Interviewer: The target is an HPt domain-containing protein from Colwelliaceae, possibly just one domain of it. The site is an almost entirely helical surface, and the binder is a nanobody.

The target sequence is: MALTQHHHIDLTLINGYLEALDIVVIQQMLDLYIQQSELNLTAINSAVVNADQKTWQEQCHKMKGSAASAGLSQVHQKLILLEKSTEDSEIKAQHLHELRLLNQQAVAAFQQWLKEQ

The starting design is: EVQLVESGGGVVQPGGSLRLSCAASGFTISEYFLYWYRQAAGIERELIASILSGDRIYYVDSVKGRFTISRDNSENTMYLQMNSLRAEDTGLYYCTALQDLAFADDGVAGIYWGQGTLVTVSS

A model of the two together, with the target as the first chain:
Amino acid sequence: MALTQHHHIDLTLINGYLEALDIVVIQQMLDLYIQQSELNLTAINSAVVNADQKTWQEQCHKMKGSAASAGLSQVHQKLILLEKSTEDSEIKAQHLHELRLLNQQAVAAFQQWLKEQ
Amino acid sequence: EVQLVESGGGVVQPGGSLRLSCAASGFTISEYFLYWYRQAAGIERELIASILSGDRIYYVDSVKGRFTISRDNSENTMYLQMNSLRAEDTGLYYCTALQDLAFADDGVAGIYWGQGTLVTVSS
């Protein structure tokens, strides 16, 4: 049943991509998202360690756009909340941990959806 | 206005060669993943070649070794060199661009298709 996928991934958007393209291209897109999101998360971690607000905002913004375009709805929503946060490093580190878990869950949901096509 | 315009199609004999061009306007091809598809009559279109980020290139097995995808960012144009053509290569060839997610600021990756150029391989 697709109810869990509605929370993690935007099925309308992703089905639109599938209709316009094909399953091989959608798999390539997800693989590239995974690689890019790891670069973003690494830079966000460095920003937390260095108390670097500018890098925090830039990298959250970039990951927010990528998550939206890949249809990762919950990751996108989390990043909307985090992008301009000025909370201290300990709280930002907790948010980053939660973001990593959410991203893993969203990627897994997308991978499962791909198997069902 | 965003456009992809294919050219270079035509009629060739088996064993012949053609070079297809895909000229882009309204966007910068270096920010996009680029693809060639083909569609024979009565059949669903088939992805045959890709250029991804970092110039990673993919070919479907049926064209590997015979077709070469390339791009020239200065001319904003992608190419498909087709050698050793066979009757089964006959079809309408489309170029396609999918915005690299690293450049997608609007929350929806752009997808653009050309109109196609016809390739006929007949004896």

How do they meet?

Designer: Every structure and effect on binding here is a computed prediction, with nothing measured. Numbering is sequential along each chain, not by an antibody scheme. The binder's CDR3 loop places Leu98, Leu101 and Ile111 on a largely hydrophobic patch that includes target Tyr17, Leu21 and Met29. In CDR1, Phe33 meets target Leu32 and Tyr35 meets target Val25, while CDR2 and the framework add further contacts.

Interviewer: Should p.Ala109Pro be considered a gain-of-binding variant?

Designer: No, it is predicted to lose a great deal of binding relative to the start. Ala109, in CDR3, rests against target Tyr17 and hydrogen-bonds to it through the backbone. Proline has no amide hydrogen and restricts the backbone, so it may disturb that arrangement, but the variant has no reliable pose to confirm this.

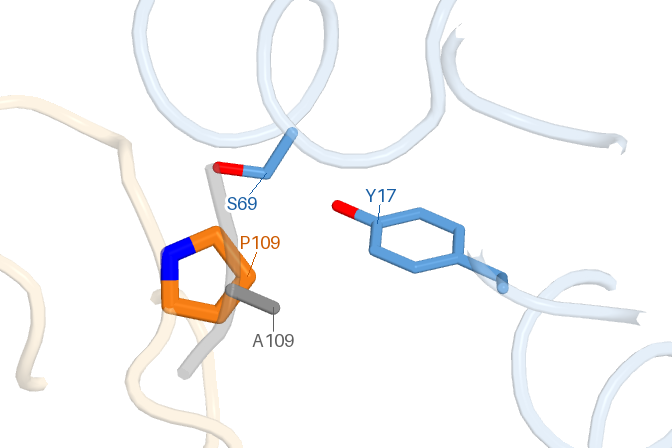
The p.Ala109Pro variant laid onto the earlier pose near target Tyr17 and Ser69, with the old side chain gray, the new one orange and target residues blue. These views use one predicted model apiece and draw its polar contacts as dashes; the text counts only contacts that most of the models share.

Interviewer: Is p.Tyr35Val expected to keep, gain or lose binding?

Designer: It is likely to lose binding, heavily. The binder's Tyr35 lies against target Val25, and with valine there, no convincing complex emerges. Valine is hydrophobic, but probably too short to cover the surface that the ring reaches.

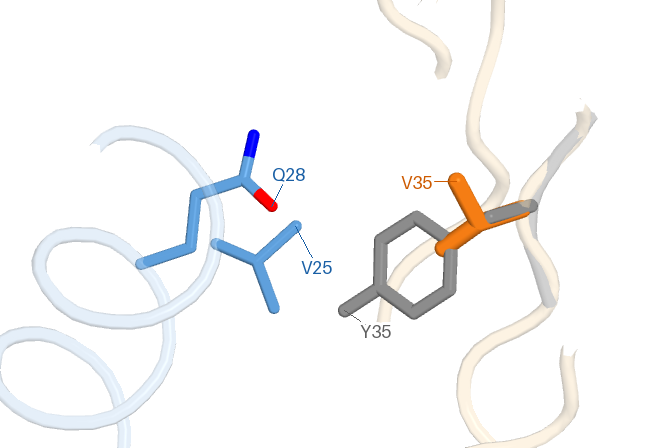
The p.Tyr35Val variant overlaid on the earlier pose, with target Val25 and Gln28.

Interviewer: Would p.Thr96Tyr help or hurt the interaction?

Designer: Hurt, and badly, in the prediction. Thr96, at the base of CDR3, only grazes target Leu21. The variant cannot be placed with confidence, perhaps because a large ring does not fit where threonine sits. The start remains the best design so far.

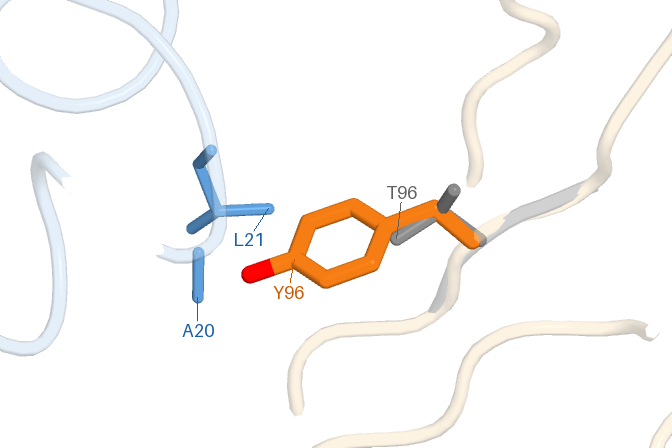
The p.Thr96Tyr variant on the earlier pose, beside target Ala20 and Leu21.

Interviewer: Is p.Leu98Phe bad news for binding?

Designer: No, it's good news for predicted binding. Leucine at this CDR3 position contacts target Leu21, whereas phenylalanine also reaches target Tyr17, Val25 and Met29. The broader ring seems to fill a hydrophobic space that leucine leaves partly empty. This becomes the best design so far, and the next step builds on it.

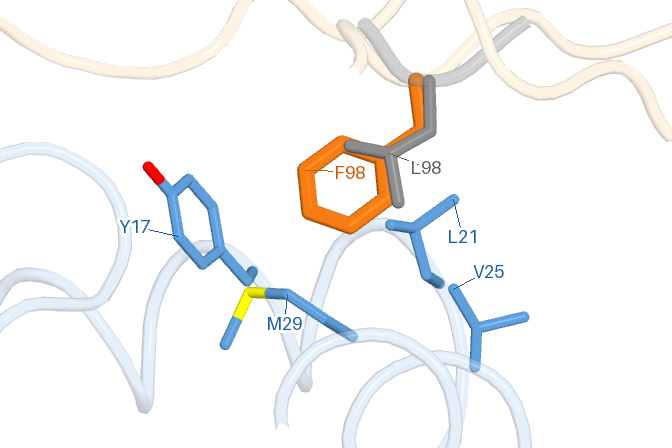
Close-up of p.Leu98Phe with target Tyr17, Leu21, Val25 and Met29.

Interviewer: Does p.Tyr35Arg count as a gain-of-binding variant?

Designer: No, modelled binding falls sharply. Tyrosine's contact with target Val25 gives way to an uncertain pose. Arginine has the length that valine lacks, but its charge is a poor match for a nonpolar neighbour. Together, these substitutions suggest that binder position 35 needs the aromatic ring.

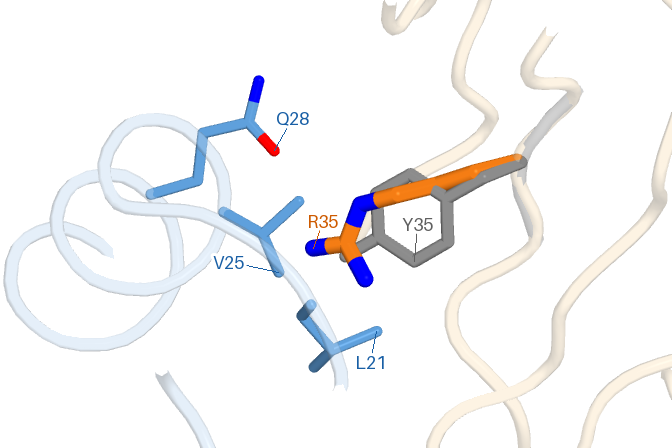
The p.Tyr35Arg variant laid onto the earlier pose, with target Leu21, Val25 and Gln28.

Interviewer: Should we expect p.Phe33Val to keep, gain or lose binding?

Designer: It is likely to keep it. Valine only brushes target Leu32, which the CDR1 phenylalanine packs against. Elsewhere, binder Ala102 picks up contact with target Gln36, while binder Arg56 loses its hydrogen bond to target Gln35. These changes may offset each other, and Phe33 stays.

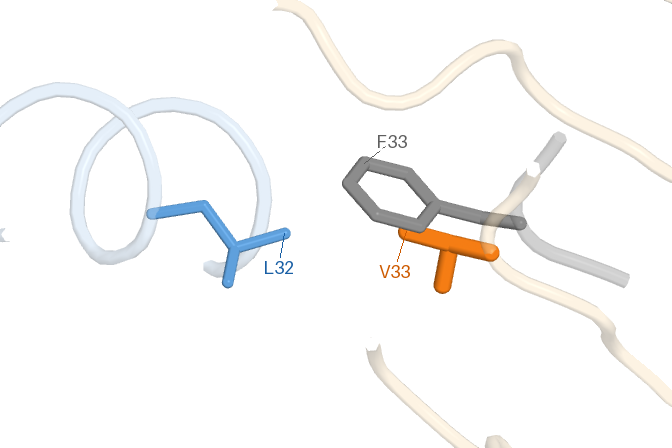
Close-up of p.Phe33Val with target Leu32.

Interviewer: Does p.Leu101Gly help or hurt?

Designer: It is predicted to hurt severely. The binder's Leu101 nestles among target Met29, Tyr33, Ser66, Ser69 and Ala70. Glycine removes the side chain and makes CDR3 more flexible, and either effect could explain why no dependable pose is found.

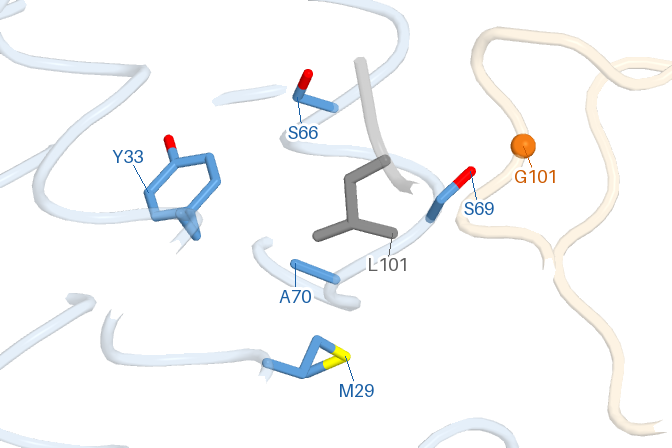
The p.Leu101Gly variant on the earlier pose, with target Met29, Tyr33, Ser66, Ser69 and Ala70.

Interviewer: With Phe98 now in the binder, is p.Ala109Pro bad news?

Designer: Yes, it's bad news: computed binding is worse than for the best design so far. This time there is a pose to inspect. Proline touches target Tyr17 and Ser69, but alanine's backbone hydrogen bond to that tyrosine is gone. The added packing apparently cannot repay the lost bond, which fits the decline in both backgrounds.

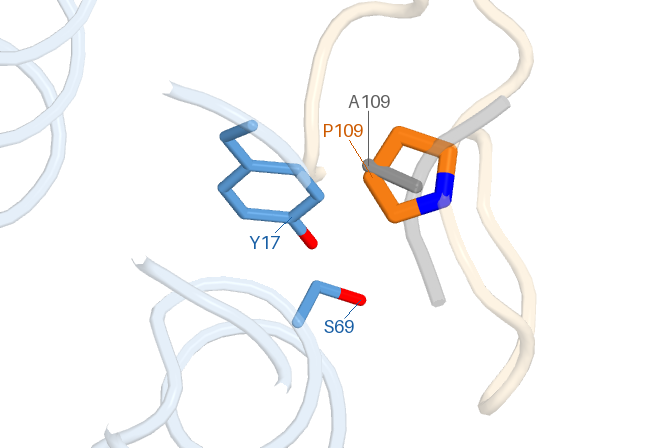
Close-up of p.Ala109Pro with target Tyr17 and Ser69.

Interviewer: Is p.Leu101Val a gain-of-binding mutation?

Designer: No, it is predicted to be neutral. Valine holds on to target Met29, Ser69 and Ala70 but no longer packs against Tyr33 or Ser66, and binder Tyr35 gains a hydrogen bond to target Gln28. A smaller hydrophobic side chain seems adequate here, possibly helped by that bond. The design retains Leu101.

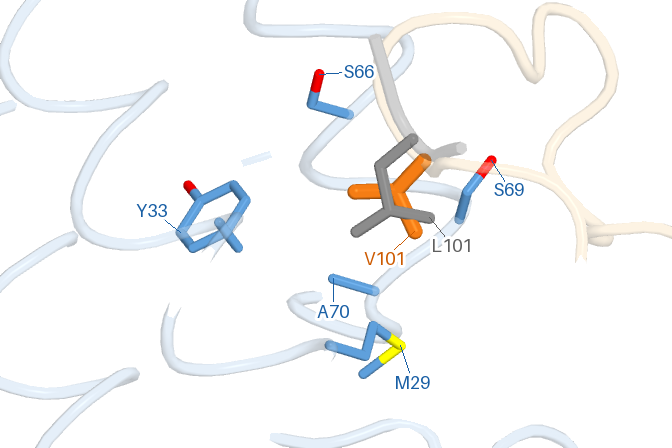
Close-up of p.Leu101Val with target Met29, Tyr33, Ser66, Ser69 and Ala70.

Interviewer: Would p.Gly107Asp keep, gain or lose binding?

Designer: It is expected to keep it, at about the same level. This CDR3 residue hydrogen-bonds to target Ser69 through its backbone, both as glycine and as aspartate. The side chain apparently adds little, and the mutation is not carried forward.

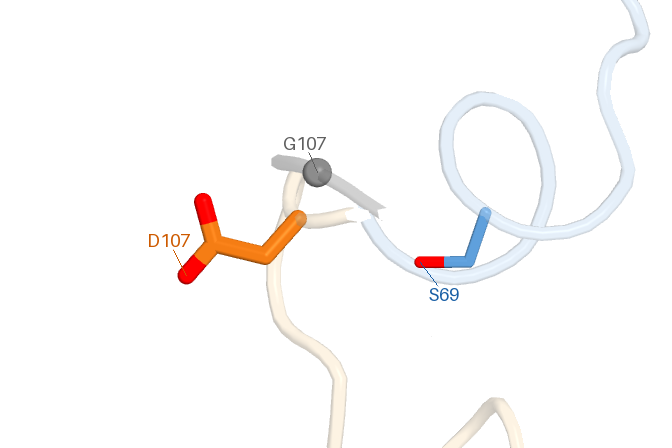
Close-up of p.Gly107Asp with target Ser69.

Interviewer: Would p.Phe98Glu help or hurt the interaction?

Designer: Hurt, by a wide margin, according to the prediction. The ring that spans target Tyr17, Leu21, Val25 and Met29 is removed, and the binder's placement becomes unreliable. Burying a carboxylate among those residues would probably strip away its water without offering a compensating charge.

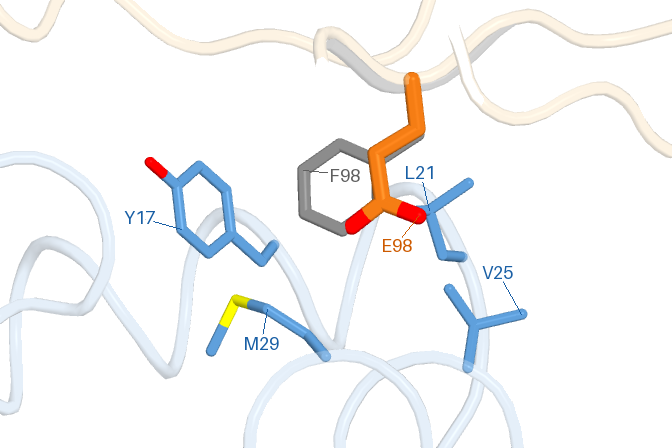
The p.Phe98Glu variant overlaid on the earlier pose, with target Tyr17, Leu21, Val25 and Met29.

Interviewer: Does p.Phe33Trp spell bad news for binding?

Designer: No, it's good news, as modelled binding improves. Tryptophan preserves the contact with target Leu32 and extends to target Met29, which binder Phe98 and Leu101 also touch. Since valine makes little difference here, phenylalanine may contribute only modestly, while the larger indole can join the central hydrophobic cluster. The best design so far now carries Trp33 and Phe98.

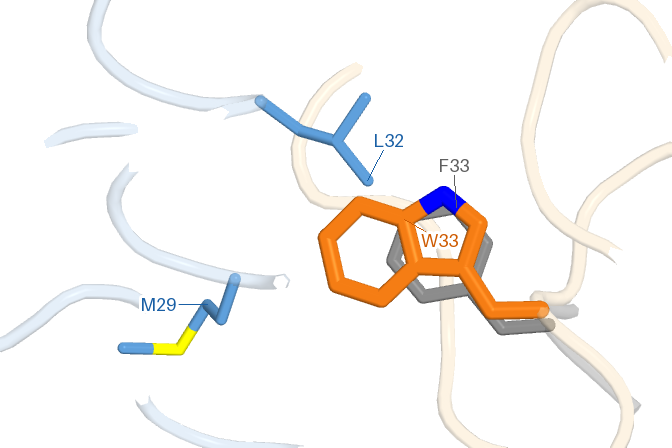
Close-up of p.Phe33Trp with target Met29 and Leu32.

Interviewer: Should p.Ala102His be considered a gain-of-binding variant?

Designer: No, it shows a large predicted loss. Ala102, in CDR3, skims target Ser66, and histidine instead makes a glancing contact with target Gln36. The neighbouring binder Leu101 also loses its packing against target Tyr33. The extra bulk may shift the loop, though these small contact changes do not fully explain so large a drop.

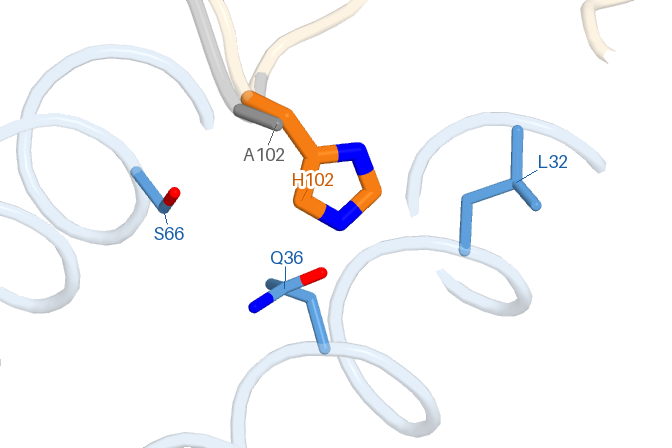
Close-up of p.Ala102His with target Leu32, Gln36 and Ser66.

Interviewer: Is p.Arg56Ile expected to keep, gain or lose binding?

Designer: It is likely to keep it. The CDR2 arginine hydrogen-bonds to target Gln35, and isoleucine trades that for a faint contact with target Leu32. The bond may be worth little, as is common when water can satisfy both partners. With no advantage from the change, Arg56 stays.

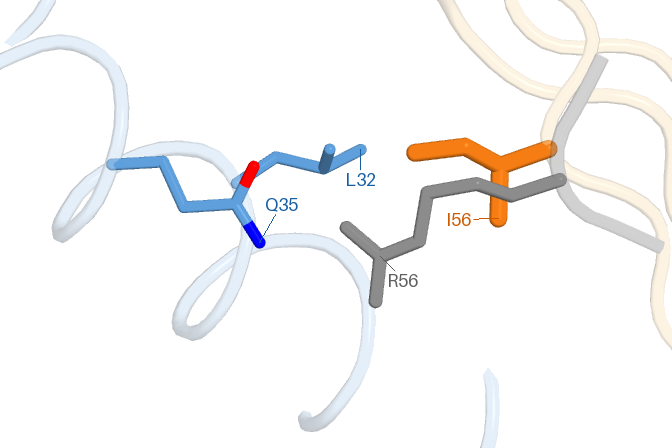
Close-up of p.Arg56Ile with target Leu32 and Gln35.

Interviewer: Does p.Leu101Phe help or hurt?

Designer: Neither, really, in the prediction. Phenylalanine still contacts target Met29, Ser66, Ser69 and Ala70 and adds Tyr17, but gives up Tyr33 and the backbone hydrogen bond to Ser66. Considering valine and glycine too, this position seems to need a hydrophobic side chain while tolerating a range of sizes. The binder keeps Leu101.

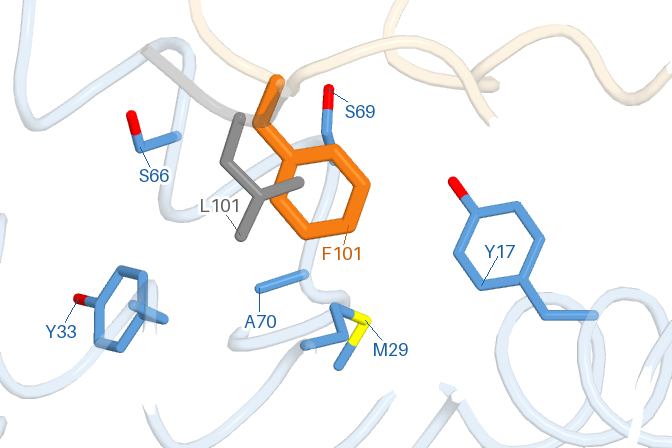
Close-up of p.Leu101Phe with target Tyr17, Met29, Tyr33, Ser66, Ser69 and Ala70.

Interviewer: Is p.Val108Pro bad news for binding?

Designer: No, it's good news: predicted binding improves, and the mutation is kept. Proline sits against target Leu13 as valine does, while nearby binder Asp106 gains packing and a salt bridge with target Lys64. Proline may steady CDR3 in a shape that brings those charges together. Unlike Ala109 next door, Val108 has no backbone hydrogen bond to the target to lose.

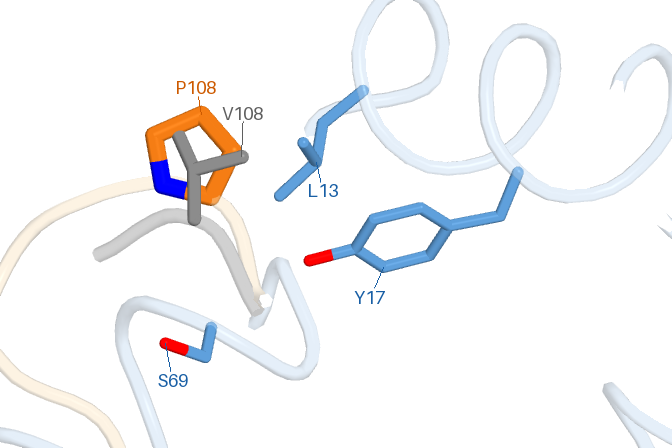
Close-up of p.Val108Pro with target Leu13, Tyr17 and Ser69.

Interviewer: Which design ranks best overall?

Designer: The one combining p.Phe33Trp, p.Leu98Phe and p.Val108Pro. Its predicted binding is far better than that of the start, and its interface is modelled with confidence.

Its sequence is: EVQLVESGGGVVQPGGSLRLSCAASGFTISEYWLYWYRQAAGIERELIASILSGDRIYYVDSVKGRFTISRDNSENTMYLQMNSLRAEDTGLYYCTAFQDLAFADDGPAGIYWGQGTLVTVSS

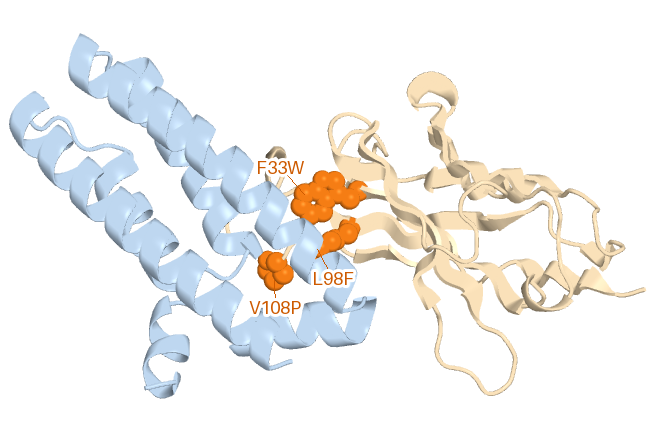
The whole final complex, with the target pale blue, the binder pale orange and the side chains that differ from the start as orange spheres.

Interviewer: What does this target want from a binder?

Designer: The predictions favor aromatic side chains over its hydrophobic helical surface: binder Phe98 against target Tyr17, Leu21, Val25 and Met29, binder Trp33 against target Met29 and Leu32, and binder Tyr35 against target Val25. Binder position 101 wants a hydrophobic side chain, with leucine, valine and phenylalanine faring similarly.

They also favor a CDR3 with proline at 108, accompanied by the salt bridge from binder Asp106 to target Lys64, and alanine at 109, whose backbone bonds to target Tyr17. Binder positions 56 and 107 tolerate the replacements tried. Framework Tyr37, Arg45 and Trp113 hydrogen-bond to the target stretch from Glu19 to Asp22, though no step tests their importance.

The predictions argue against putting arginine at binder position 35 or glutamate at 98, where charge would face nonpolar surface. They likewise disfavor shrinking 35 to valine or 101 to glycine, adding bulky rings at 96 or 102, and placing proline at 109.